The binder covered a surface of bacterial sirohydrochlorin ferrochelatase made of helices and the loops between them. Aromatic and aliphatic side chains formed a broad nonpolar patch, beside a loop with exposed backbone groups that ran into a short, positively charged helix.

Target sequence: MNGEAPRIILLAHGSSDERWCRTFEALATPTLESVPGSRIAYMELAEPSLDTVISEGASEGVRQYTVVPMFLAAGRHLRKDVPAMIEGLQSQHEVSITLAPPIGENPELGKAIRDVVIHELDSHKQPA

Starting sequence of the 94-residue minibinder: SITLKEALIFFFAMDAEEAQEFLDALENGEEYDFEAESLREFFNDPDVRKILRRLLKDDGGRVTTEDVREAYLDAPDSKAAQQFLFFLLLAAES

Predicted starting complex, target first:
């Protein structure tokens, strides 16, 4: 039964300020376009919620998920609320959900960000 | 625009209490005892703390693209600082 890759869910905080949702959605777009079945979900204040995404996937027969938190490190919401929510969703929908480390802890993100920063420094080098 | 408190909530999934307690400690020159080691490591990074001091404004003001560009010009070497500036840049341009 392990021949099926998990559905990837990119998790952001969510906000009533549309600028934030647009920013994280733009960051997610390359993944959403190239990883079949991938979704973005929000902790609160925006749709879709994690519950909505899991509920829809379960109804489609998807039983395995990996949640990738789009954060630099794990604040209290990610350490307490998200694990509790995941535990409940696994039981409720009879699915397996793995919580990946925040993307900020992945060395590949660090490499990409460093390259961007170096490019910006070269482009805006301060004379003083 | 984004405030520093909003950045802490949105980039790190801090709740409002955790974010405010940290900012209060930072303003008072006090150390903050994060529950998670990864947060302690991130926010004790010297380059990250330099960025925080630059962004901490008397009026609780917003982080601007100019603020972020000036922090880039300090040429931070740490991975944590580069990640923080990257997310701040995304927020400032939104």
């Amino acid at each position: 039964m392990n021949g099926e890759a998990p559905r990837i869910i990119l998790l952001a905080h969510g906000s009533s300020d549309e600028r934030w949702c647009r920013t994280f959605e733009a960051l997610a777009t390359p993944t959403l376009e190239s990883v079949p079945g991938s979704r973005i979900a929000y902790m609160e204040l925006a749709e879709p919620s994690l519950d909505t995404v899991i509920s829809e996937g379960a109804s489609e027969g998807v039983r395995q998920y990996t949640v990738v938190p789009m954060f630099l490190a794990a604040g209290r919401h990610l350490r307490k609320d998200v694990p509790a929510m995941i535990e409940g969703l696994q039981s409720q929908h009879e699915v397996s959900i793995t919580l990946a480390p925040p993307i900020g802890e992945n060395p590949e993100l660090g490499k990409a960000i460093r390259d961007v920063v170096i490019h910006e420094l070269d482009s805006h080098k301060q004379p003083a | 625009s984004i405030t520093l408190k909003e950045a802490l909530i949105f980039f790190f999934a801090m709740d409002a209490e955790e974010a405010q307690e940290f900012l209060d400690a930072l303003e008072n020159g006090e150390e903050y005892d994060f529950e998670a080691e990864s947060l302690r490591e991130f926010f004790n990074d010297p380059d990250v703390r330099k960025i925080l001091r630059r962004l901490l404004k008397d009026d609780g003001g917003r982080v601007t693209t100019e603020d972020v560009r000036e922090a880039y010009l300090d040429a931070p070497d740490s991975k944590a600082a580069q990640q923080f500036l990257f997310f701040l840049l995304l927020a400032a341009e939104s």

All structures and effects on binding described here were predicted by computation, and none was measured. Each mutant was made from the current lead, the best binder up to that point, and compared with it.

The first mutation was K to T at position 79, in binder helix 6, where the lysine grazed target P107. The modelled interface improved, and this mutant became the current lead. The threonine only brushed target G110, and binder Q82 lost its packing on target V117, so the contacts did not explain the gain.

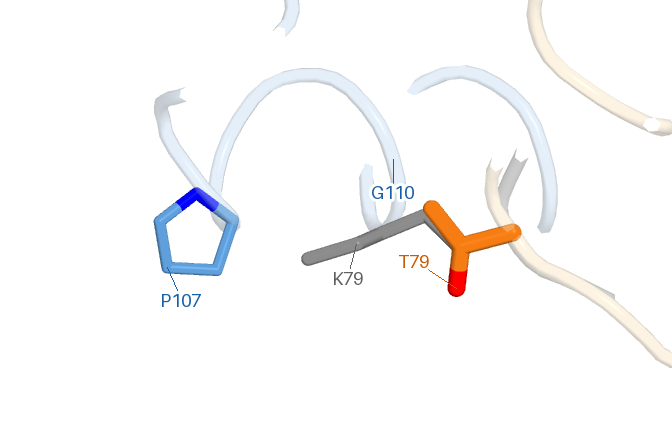
K to T at position 79 is shown near target P107 and G110, with the old side chain gray, the new one orange and target residues blue. These views use one predicted model apiece and draw its polar contacts as dashes; the description keeps to bonds found in a majority of the models.

Binder D15, a loop residue that lay against target R76 and formed a salt bridge with it, was changed from D to E. Predicted affinity fell. The glutamate kept that bridge and reached target H77, but came close to target D81, while binder E18 lost its bridge to target R79. The longer side chain probably brought like charges too near each other.

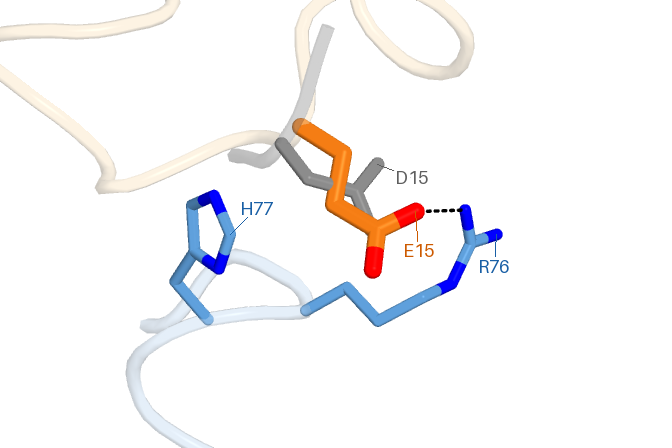
D to E at position 15, with target R76 and H77.

In the same loop, M to K at position 14 replaced a methionine in light contact with target G75, R76 and H77. Predicted binding was much weaker. The lysine made similarly faint contacts, and the bridge from binder E18 to target R79 disappeared. A positive charge was probably ill suited to this basic stretch of the target.

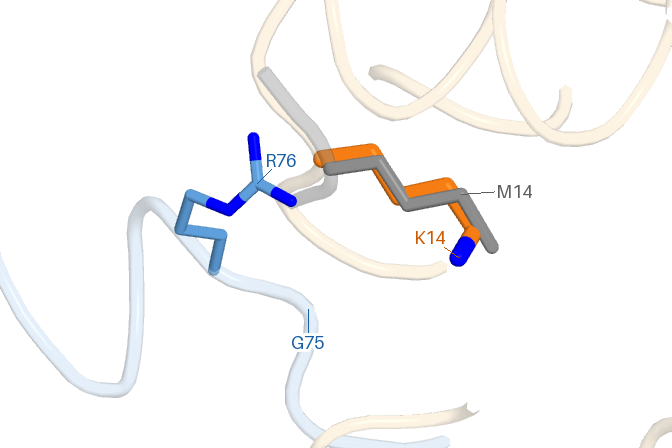
M to K at position 14, with target G75 and R76.

Q to K at position 82 altered a helix 6 residue that skimmed target I113 and R114. The mutation was predicted to destabilize the complex. The lysine retained only a marginal contact with I113, and binder F42 no longer rested on target L72. Repulsion from R114 may have contributed.

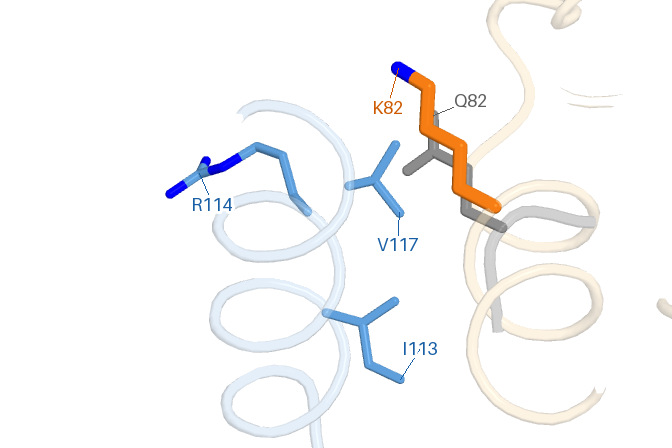
Q to K at position 82, beside target I113, R114 and V117.

E to D at position 35 shortened a loop residue that formed salt bridges with target R76, R79 and K80. Predicted affinity was essentially unchanged, and the current lead was kept. The aspartate paired only with R79, suggesting that the full set of bridges was dispensable.

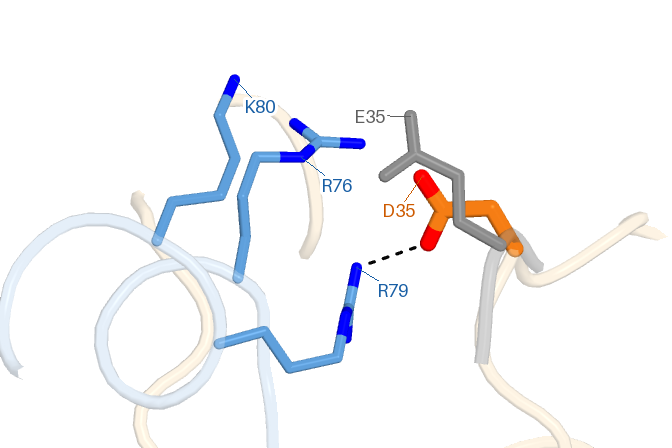
E to D at position 35, with target R76, R79 and K80.

A double mutant combined A to E at position 13 with E to Q at position 17. The alanine sat against target M43, F71 and L78 and shared a backbone hydrogen bond with H77, whereas the glutamate merely grazed target R76. The modelled interface deteriorated. Binder E13 gained a hydrogen bond to target H13 but lost M43, and Q17 remained peripheral. Placing a charge among nonpolar residues may have been costly, although neither mutation was tested alone.

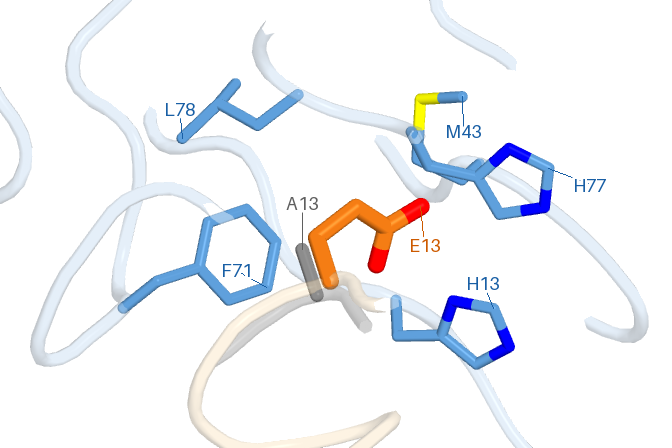
A to E at position 13, among target H13, M43, F71, H77 and L78.

E to Q at position 18 neutralized a helix 2 residue that leaned on target R76, hydrogen-bonded to its backbone and formed a salt bridge with R79. Predicted affinity fell sharply. The glutamine preserved the R76 interactions but could not form the bridge, which pointed to the negative charge as the important feature.

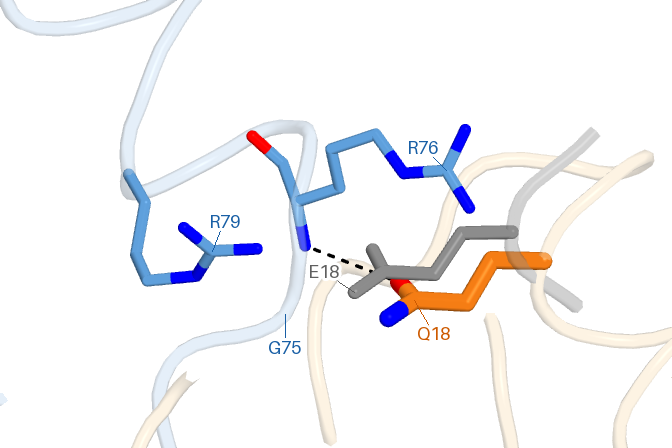
E to Q at position 18, with target G75, R76 and R79.

Y to N at position 32 removed a loop aromatic that scarcely reached target R76. Predicted binding stayed about the same, and the mutation was not carried forward. The asparagine had no persistent target contact, consistent with a minor role for this position.

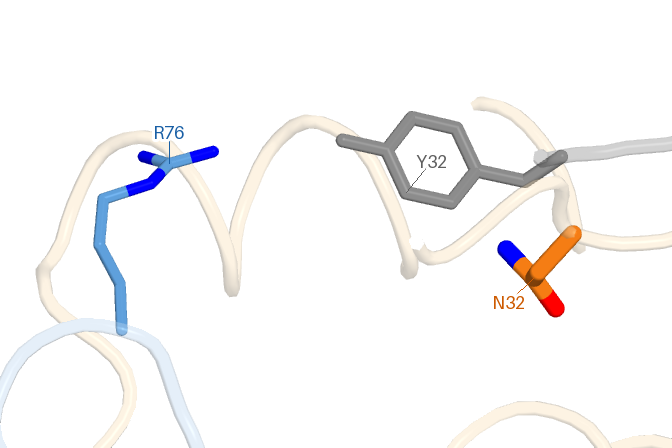
Y to N at position 32, near target R76.

In helix 6, A to G at position 91 deleted a methyl group that rested on target W20. The modelled interface was neither clearly better nor worse, so the alanine stayed. The glycine hardly touched W20, while target R76 gained a backbone hydrogen bond with binder A13 and a salt bridge with binder E17. The methyl group may have contributed little, or these gains may have offset its loss.

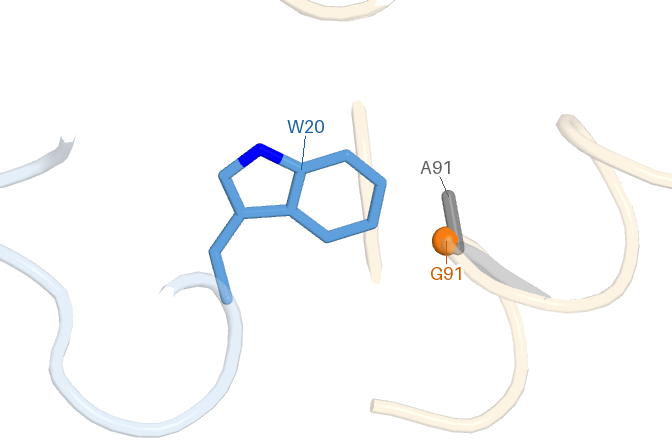
A to G at position 91, beside target W20.

F to L at position 87 replaced a helix 6 ring that lay against target F24 and L72. This was predicted to weaken binding. The leucine kept only L72, and binder Q83 lost its hydrogen bond to the backbone of target G104. New contacts elsewhere did not compensate, and the smaller side chain seemed unable to span the nonpolar patch.

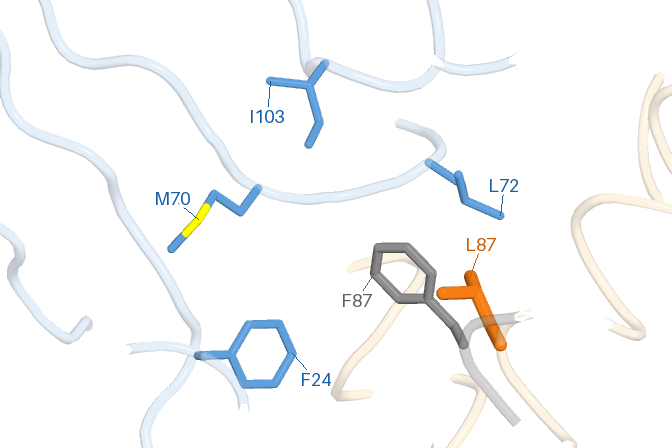
F to L at position 87, with target F24, M70, L72 and I103.

In helix 1, F to M at position 10 exchanged a ring that contacted target H13 and W20. Predicted affinity rose, making this mutant the current lead. The methionine held those contacts and added target G14, S15 and F24. Its flexible chain probably followed the surface between loop and helix more closely than a rigid ring could.

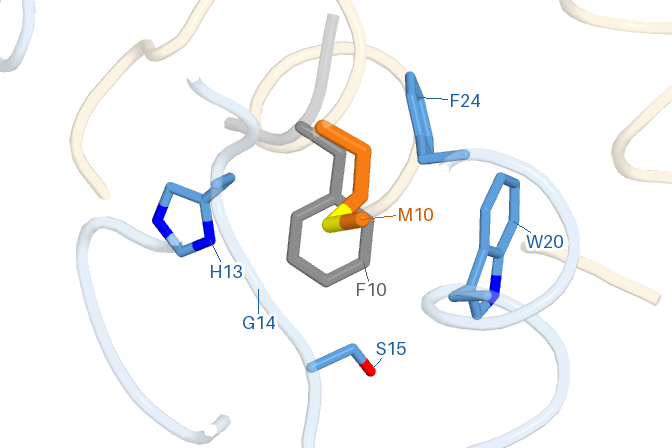
F to M at position 10, among target H13, G14, S15, W20 and F24.

A to M at position 91 enlarged the alanine facing target W20. The mutation was predicted to stabilize the complex and was added to the current lead. The methionine covered target W20, T23 and F24, and binder E6 also settled against W20. Together with the neutral glycine result, this suggested that alanine had left nonpolar surface unused.

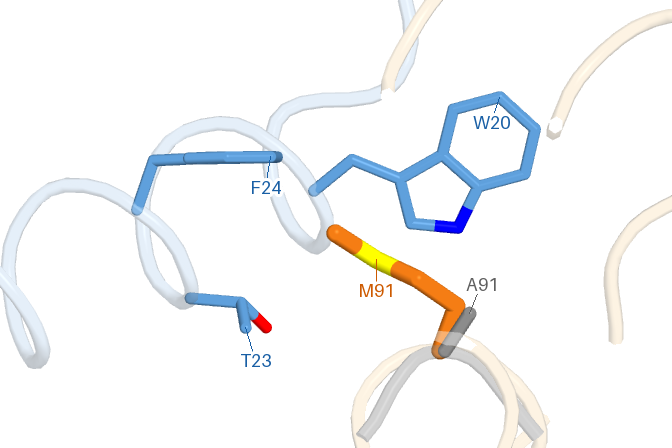
A to M at position 91, with target W20, T23 and F24.

F to R at position 12 was paired with F to I at position 42. Both rings, from helices 1 and 3, contacted target L72, and F12 also lay on target A73 and shared a backbone hydrogen bond with G75. The modelled interface deteriorated severely. The binder could no longer be placed reliably, so no new contacts could be assigned. Loss of aromatic cover over L72 and the added positive charge were plausible causes, but the mutations could not be separated.

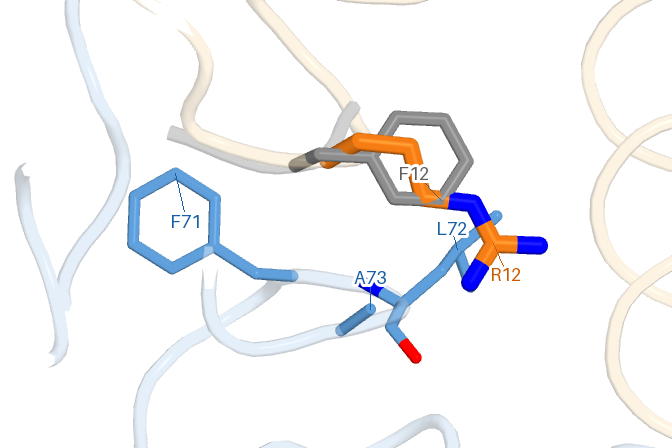
F to R at position 12, with target F71, L72 and A73.

A to K at position 13 replaced the loop alanine, which in the current lead touched target M43 and F71 and bonded to the H77 backbone. Predicted binding was far weaker. The lysine added contacts, including a hydrogen bond to target H13 and a salt bridge with E44, while binder M10 lost target S15. Burying a long, charged side chain probably cost more than these interactions returned.

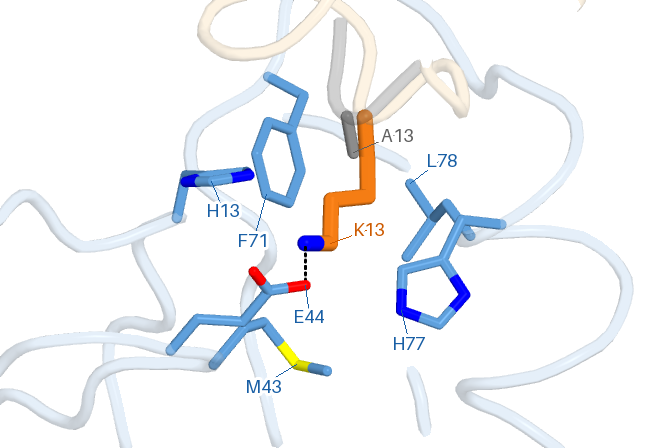
A to K at position 13, among target H13, M43, E44, F71, H77 and L78.

A to G at position 13 took away the methyl group lying against target M43 and F71. Predicted affinity fell. The glycine made backbone hydrogen bonds with target H77 and L78 but provided no packing. Alanine thus appeared to fill a small nonpolar space, and may also have stiffened the loop.

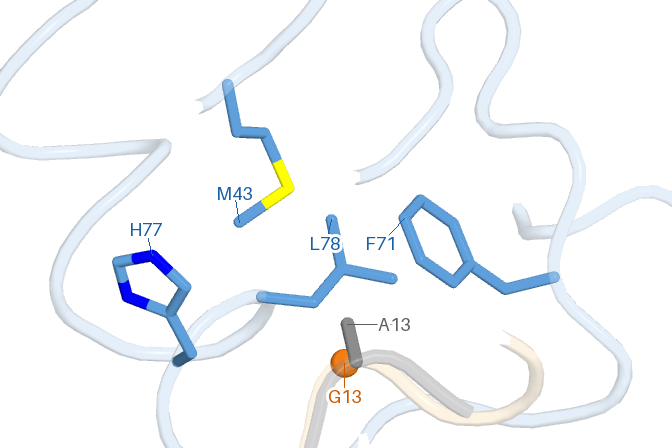
A to G at position 13, with target M43, F71, H77 and L78.

On helix 6, F to I at position 86 accompanied L to Y at position 90. The phenylalanine contacted target I113 and V116, and the leucine contacted target T23. The pair was predicted to destabilize the complex greatly. The isoleucine added target V117, and the tyrosine lay on target L27 instead of T23. In helix 1, binder F11 gained target W20 and F24, but E6 lost W20 and M10 lost target H13 and S15. The binder may have been seated less well, though neither mutation could be singled out.

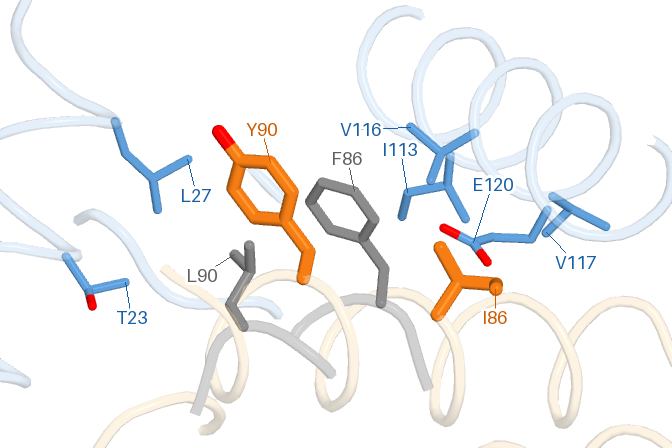
F to I at position 86 and L to Y at position 90, with target T23, L27, I113, V116, V117 and E120.

L to D at position 39 changed a helix 3 residue that covered target A73 and A74. Predicted affinity fell steeply. The aspartate only skirted target A74 and G75, and binder E6, M10 and A13 lost some packing. A carboxylate was probably a poor match for this uncharged segment, despite the basic residues nearby.

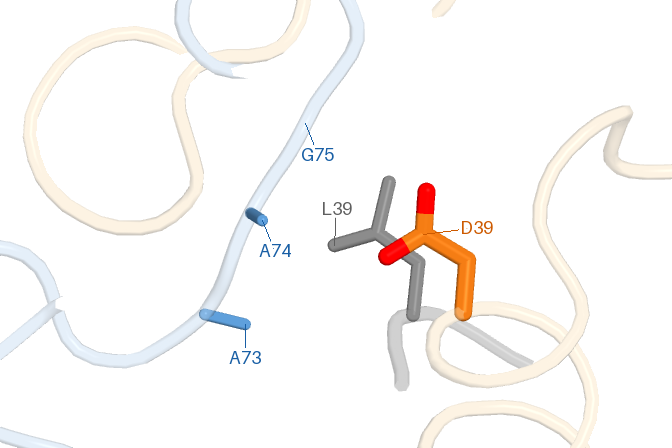
L to D at position 39, beside target A73, A74 and G75.

A to G at position 36 was combined with L to M at position 90. The loop alanine rested on target R79, and the leucine on target T23. Predicted binding was stronger, and both mutations entered the current lead. The glycine made only slight contact with R79 and the methionine stayed on T23, so the contacts revealed neither the cause nor which mutation was responsible.

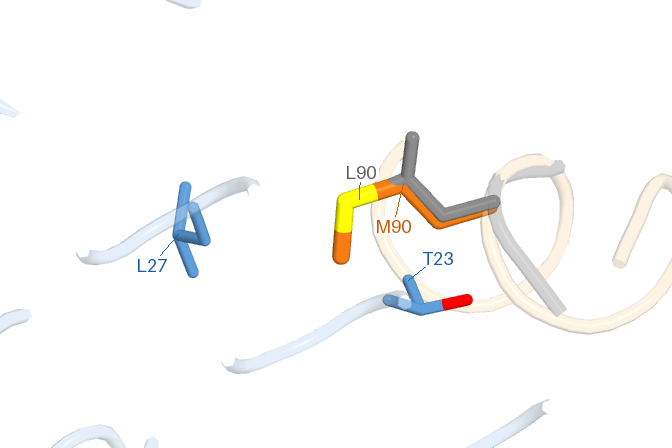
L to M at position 90, with target T23 and L27.

This mutant was the best design overall, carrying M10, G36, T79, M90 and M91. Its interface was modelled with confidence, and its predicted binding was far stronger than that of the starting design.

Final sequence: SITLKEALIMFFAMDAEEAQEFLDALENGEEYDFEGESLREFFNDPDVRKILRRLLKDDGGRVTTEDVREAYLDAPDSTAAQQFLFFLLMMAES

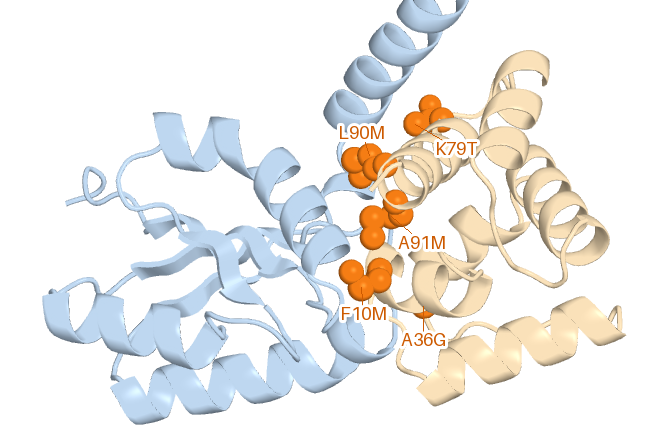
The whole final complex, with the target pale blue, the binder pale orange and side chains that differ from the start as orange spheres.

Overall, the predictions favored a nonpolar binder face with an acidic edge. Flexible methionines at positions 10 and 91 suited target W20 and F24, phenylalanine at 87 spanned target F24 and L72, and leucine at 39 covered target A73 and A74. Binder F12, F42 and F86 supplied further aromatic packing, although they were varied only in double mutants. Binder residues 11 to 13 hydrogen-bonded to the target backbone, with alanine preferred at 13. Facing target R76 and R79, the predictions favored a short aspartate at 15 and a charged glutamate at 18, and accepted either acid at 35. They disfavored lysine near the target's arginines, charged side chains at nonpolar positions 13 and 39, and loss of the charge at 18.